How do you hold on to a surface built mostly from leucine, isoleucine and alanine, with a tryptophan and a scattering of polar and charged groups among them? That is the problem posed by this largely helical site on a J domain-containing protein from Desulfobacca acetoxidans.

Here is the target: MPWFECIDCGEEFWREEDERWKVRCYDCWRARKEAEQAEKQWEASELRRLQEEVKRLYQTIGAHQTIIEGLRYHLTFLIFAAHPDRNGDDPRATEATKWLLEARDLLKGGTV

And here is our starting minibinder, 73 residues long: SEEERERLIERVVEELVEFSGGKLSEEEKEEFRQFFRQIASVASSKAQLYWLLAIASKIAKAYIMIKEILESQ

Computed backbone of the complex, before any changes:
Amino acid sequence: MPWFECIDCGEEFWREEDERWKVRCYDCWRARKEAEQAEKQWEASELRRLQEEVKRLYQTIGAHQTIIEGLRYHLTFLIFAAHPDRNGDDPRATEATKWLLEARDLLKGGTV
Amino acid sequence: SEEERERLIERVVEELVEFSGGKLSEEEKEEFRQFFRQIASVASSKAQLYWLLAIASKIAKAYIMIKEILESQ
């Protein structure tokens, strides 16, 4: 048997009779290898794109958490500063404490 | 939109000026604007924006009252 038929294009190609694993002509084999390499390159680029997207999401979450922690810090400090133990019975201290406790409750109830 | 956020921040600052009886300096007004802008910048929805600014407004009002207490001592 001098020639074998390519499984992809049907063109005759030569191989040794014991090389049964060669089912494609060189051109189709090369095209298949190039396609496999292009697919690997596309997959690698898609992975990098997704990794960058995840990184951006973590940075956004981090900024949100920083603001929330800053609000908690200010609330804690101001509640301490306004407490009647340090300001006596001053009604402004009582009202400031009321506003701060309302803000604290809002922060607890609606965090994202 | 950014224009809607700025309009809302200006309304909150105007509310603080009224709360203070007009006693906020231009420097204090600008400090509050920057404070509200920082907080608004992390809002991901309109509902979250209102929620964050409501919290920030209450903190700002309490700060103004505490400052007046300390200055009167």

The binder meets the target with its second and third helices. We take mutations one at a time, comparing each candidate with the working design, the best one so far. Every structure and every shift in binding comes from computation, not experiment.

We begin with A54W, in the binder's third helix, where alanine only grazes the target's Leu106. Predicted binding is weaker. The model cannot place this candidate reliably, so we can only guess that the indole lacks room.

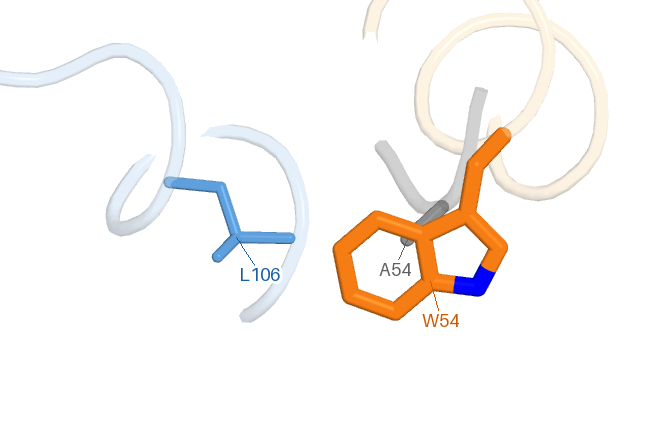
A54W beside target Leu106, with the old side chain in gray, the new in orange and the target in blue. In every panel, a dashed line is a polar contact in that particular model; the text goes by what most predictions agree on, which may be fewer bonds.

On the second helix, Q38M replaces a glutamine that rests against the target's Ile67. This is computed to be unfavorable, and no trustworthy bound structure emerges. Methionine looks a natural partner for isoleucine, but perhaps the polar amide suits these surroundings better.

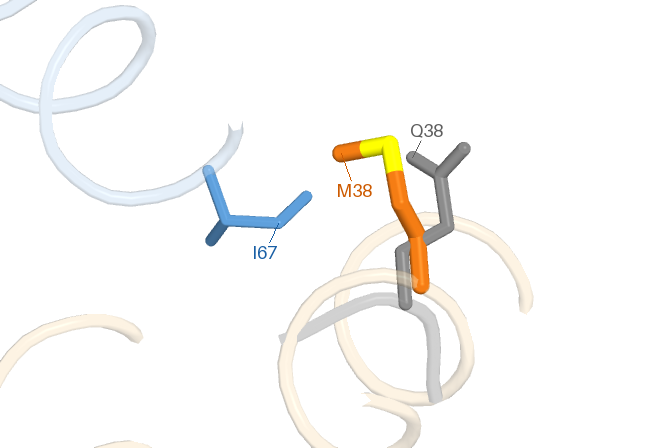
Q38M shown with target Ile67.

Now take L70R, near the end of the third helix, where leucine has no stable contact with the target. Predicted binding is stronger, and this becomes the working design. Arginine hydrogen-bonds to the target's Asn87 and Ala81 backbone, while binder Ile69 also meets Asn87. Those gains plausibly outweigh the packing that binder Ile39 and Ile66 lose with target Leu71 and Leu78, respectively.

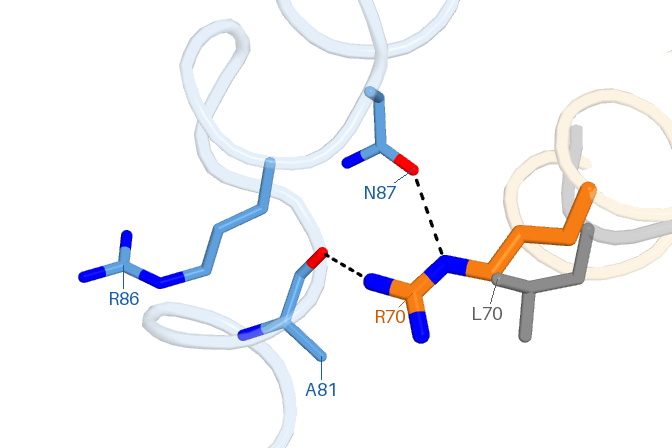
L70R with target Ala81, Arg86 and Asn87.

Q38L takes us back to the glutamine lying against target Ile67. The mutation is predicted to be deleterious, again without a dependable structure. With both leucine and methionine falling short, extra hydrophobicity alone seems insufficient here, and glutamine stays.

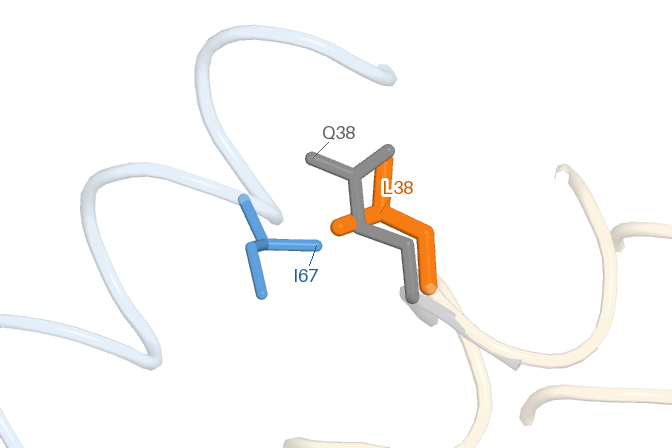
Q38L next to target Ile67.

What about R70V, which removes the arginine bonded to target Ala81 and Asn87? Predicted binding weakens. Valine makes no lasting contact, and binder Ile69 loses Asn87. Like the original leucine, valine has no side-chain hydrogen-bond donor, which probably explains the advantage of the arginine we keep.

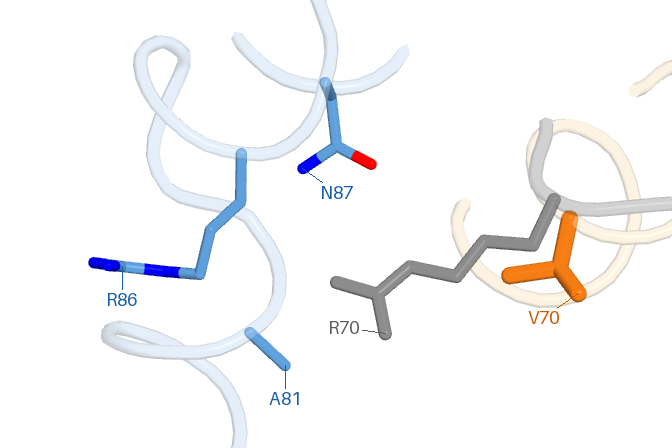
R70V alongside target Ala81, Arg86 and Asn87.

I55L moves a methyl branch on a third-helix residue that sits against the target's Leu106 and Leu107. The change is computed to be strongly unfavorable. We have no reliable complex to inspect, but since these side chains are isomers, shape is the likely issue.

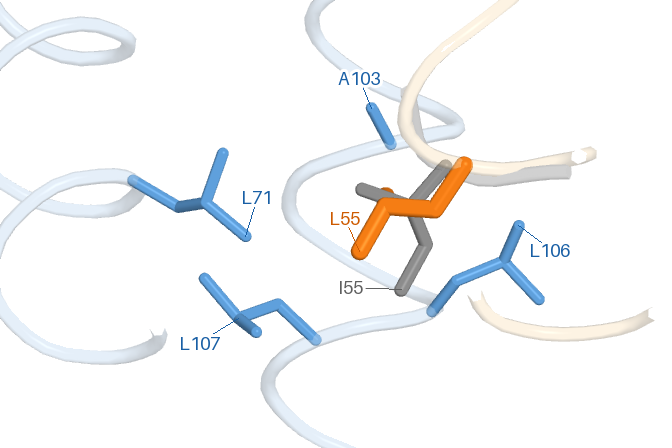
I55L among target Leu71, Ala103, Leu106 and Leu107.

Further along that helix, M65L replaces a methionine touching target Arg92, Glu95, Ala96 and Trp99. It is predicted to be beneficial, and joins Arg70 in the working design. Leucine keeps all those partners except Trp99, while binder Arg70 loses its bond to Asn87. The contacts don't explain the gain; possibly leucine gives up less flexibility on binding.

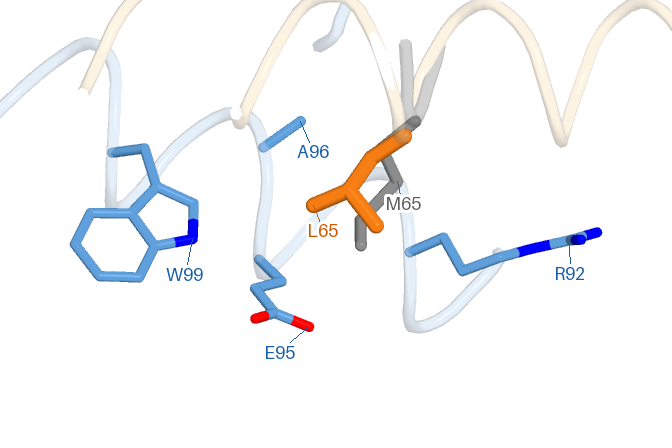
M65L with target Arg92, Glu95, Ala96 and Trp99.

K61M removes the charge from a third-helix position where lysine leans on the target's Trp99. Predicted binding is essentially unchanged, so lysine stays. Methionine touches the same ring, binder Arg70 regains target Asn87, and binder Phe19 loses its contact with Trp99. It may be lysine's hydrocarbon stem that matters, more than its charge.

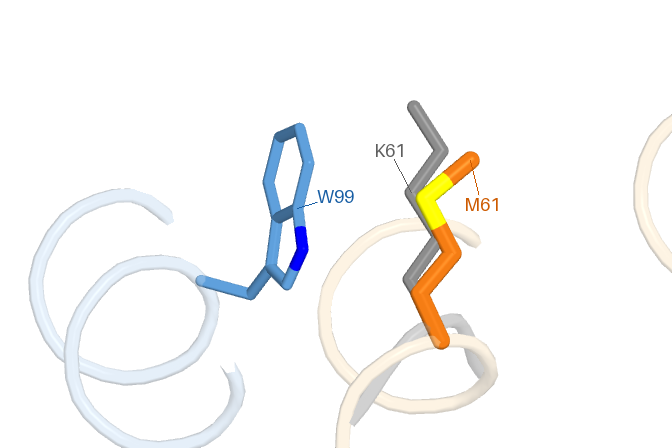
K61M beside target Trp99.

With I55V, we trim a carbon from the isoleucine against target Leu106 and Leu107. Predicted binding is weaker. Valine still reaches both leucines, though binder Phe19 parts from target Trp99. The penalty is milder than with leucine, suggesting that isoleucine's branching near the backbone and its full volume both count.

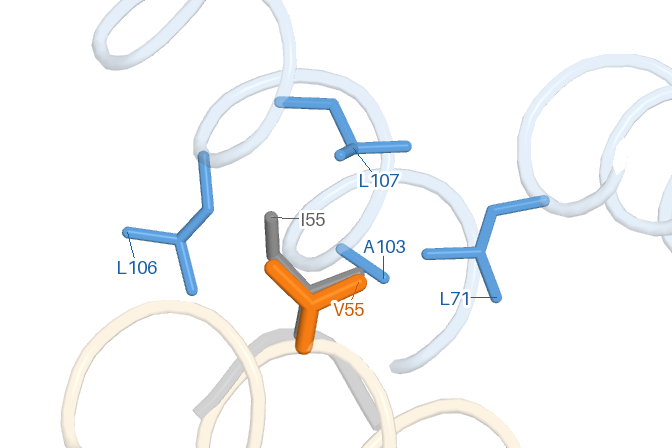
I55V among target Leu71, Ala103, Leu106 and Leu107.

Next, I69E puts a carboxylate on the third helix, where isoleucine contacts the target's Asp90, Arg92 and Ala93. This is predicted to be severely deleterious, and the binding geometry becomes uncertain. You might expect a salt bridge to Arg92, but repulsion from Asp90 and lost nonpolar packing could dominate.

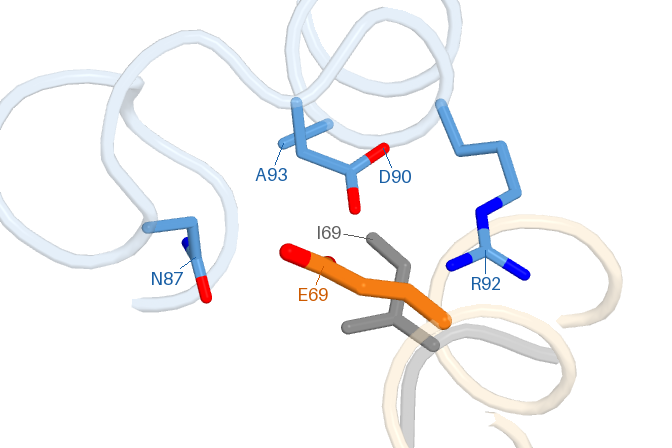
I69E with target Asn87, Asp90, Arg92 and Ala93.

A62F adds a ring in the middle of that helix, where alanine nestles against target Ala96 and Leu100. Predicted binding is much weaker. No convincing bound arrangement appears; presumably the helices approach too closely here to admit phenylalanine.

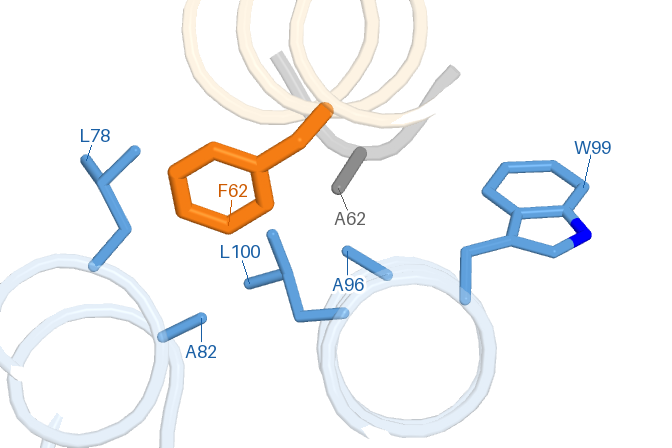
A62F amid target Leu78, Ala82, Ala96, Trp99 and Leu100.

K61S shortens the side chain lying against target Trp99. The result is computed to be unfavorable. Serine has no persistent contact with the target. Set beside the neutral methionine, this suggests that the position needs enough length to reach the indole.

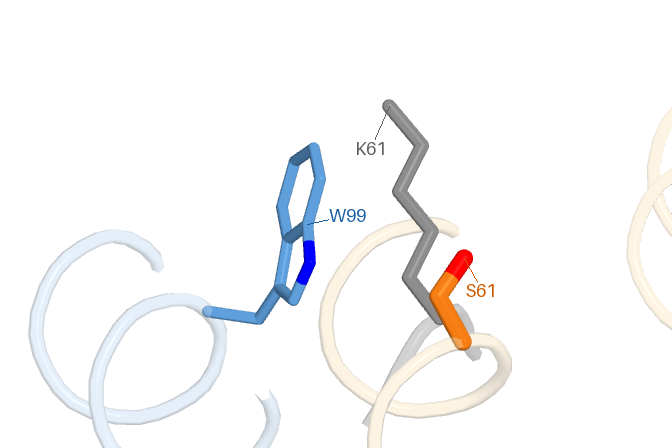
K61S shown with target Trp99.

Consider L65F, which exchanges the leucine on target Arg92, Glu95 and Ala96 for an aromatic residue. Predicted binding is weaker, so leucine remains. Phenylalanine trades Ala96 for Trp99, while target Arg92 gains a salt bridge with binder Glu68 and loses a hydrogen bond with binder Ser72. Compact leucine may simply fit this patch better than either methionine or a ring.

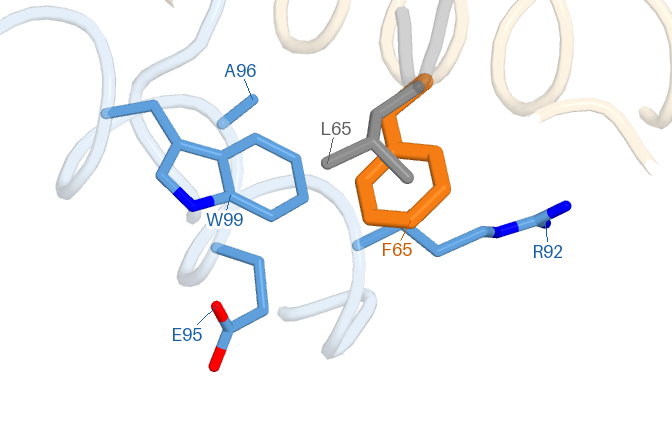
L65F with target Arg92, Glu95, Ala96 and Trp99.

Back on the second helix, V42L enlarges a valine that meets the target's Ala63, His64 and Ile67. This is computed to be highly unfavorable. Leucine retains His64 and Ile67 but loses Ala63, so the longer side chain probably cannot settle as snugly.

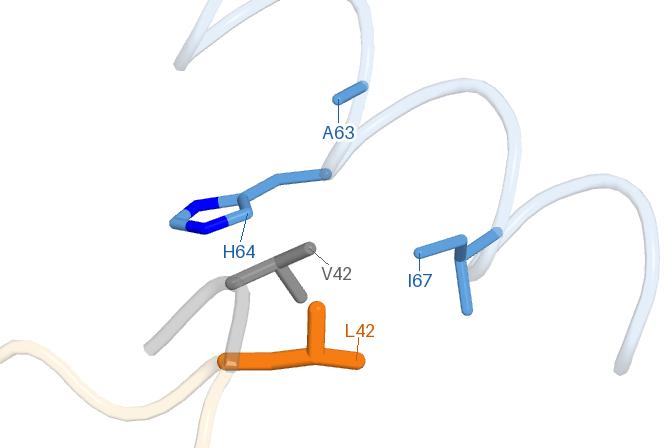
V42L beside target Ala63, His64 and Ile67.

One turn away, I39L alters an isoleucine that now only brushes target Ile67 and Leu71. The mutation is predicted to be neutral, and we keep isoleucine. Leucine just skims Ile67. So loose a contact may be fairly indifferent to branching.

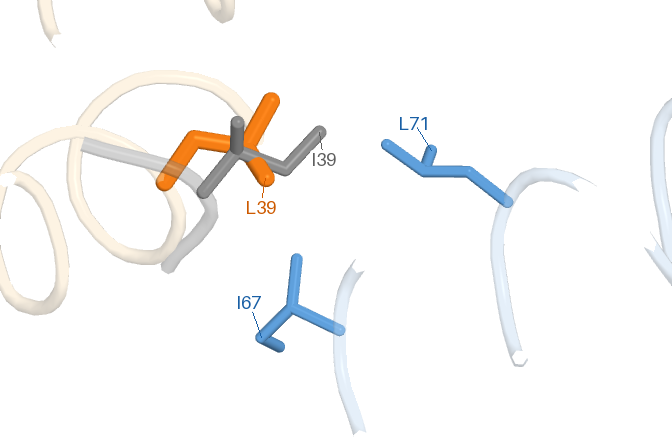
I39L near target Ile67 and Leu71.

W51A removes a third-helix tryptophan that touches target Ile68, Leu106, Leu107, Gly110 and Thr111, and hydrogen-bonds to the Leu106 backbone. Predicted binding is much stronger, and the mutation is carried forward. Alanine itself touches only Thr111. But binder Gln48 now hydrogen-bonds to the backbone of target Val112, binder Leu52 packs against that valine, and binder Arg70 recovers target Asn87, although binder Phe19 leaves target Trp99. A reasonable inference is that the indole, for all its contacts, keeps the target's tail from settling against the binder.

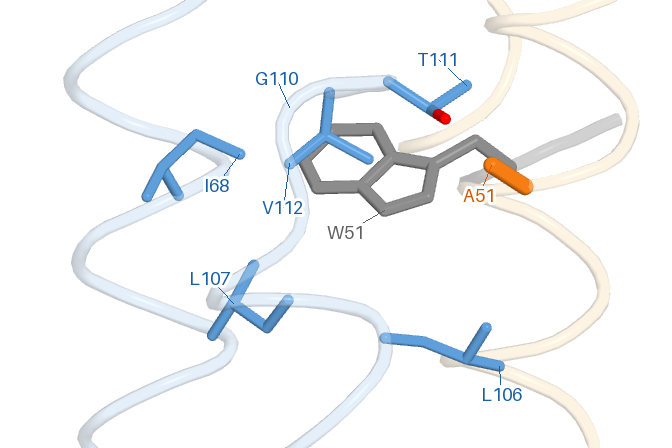
W51A with target Ile68, Leu106, Leu107, Gly110, Thr111 and Val112.

That makes W51A/M65L/L70R the best design overall, with a confidently modelled interface and far stronger predicted binding than the start.

Here is its sequence: SEEERERLIERVVEELVEFSGGKLSEEEKEEFRQFFRQIASVASSKAQLYALLAIASKIAKAYILIKEIRESQ

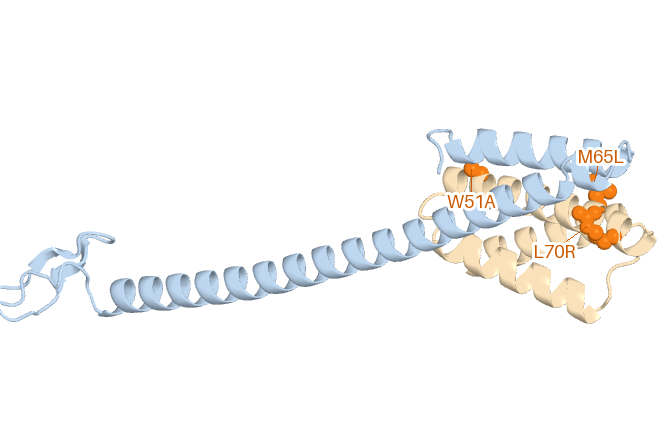
The whole final complex, with the target pale blue, the binder pale orange and the W51A/M65L/L70R side chains as orange spheres.

So what does this target want from a binder? The predictions favor a closely fitted nonpolar face on the third helix: Ile55 against target Leu106 and Leu107, little Ala62 against target Ala96 and Leu100, and Leu65 and Ile69 against the stretch around target Arg92. Binder position 61 needs a long side chain, lysine or methionine, to reach target Trp99. Binder Lys58, which forms a salt bridge with target Glu102, also lines the modelled interface, as do binder Ile59 and Ile66, though no candidate tests them. On the second helix, the predictions favor Val42 and Gln38, while position 39 accepts isoleucine or leucine.

At the ends of the third helix, they favor hydrogen bonds and room: arginine at 70 to reach target Ala81 and Asn87, and a small residue at 51, which appears to let binder Gln48 and Leu52 engage the target's tail. They argue against bulky rings at 51, 54, 62 and 65, a negative charge at 69, hydrophobic replacements at 38, and short side chains at 61 or 70. And they warn against seemingly conservative swaps, because at 42 and 55 even leucine carries a large predicted cost.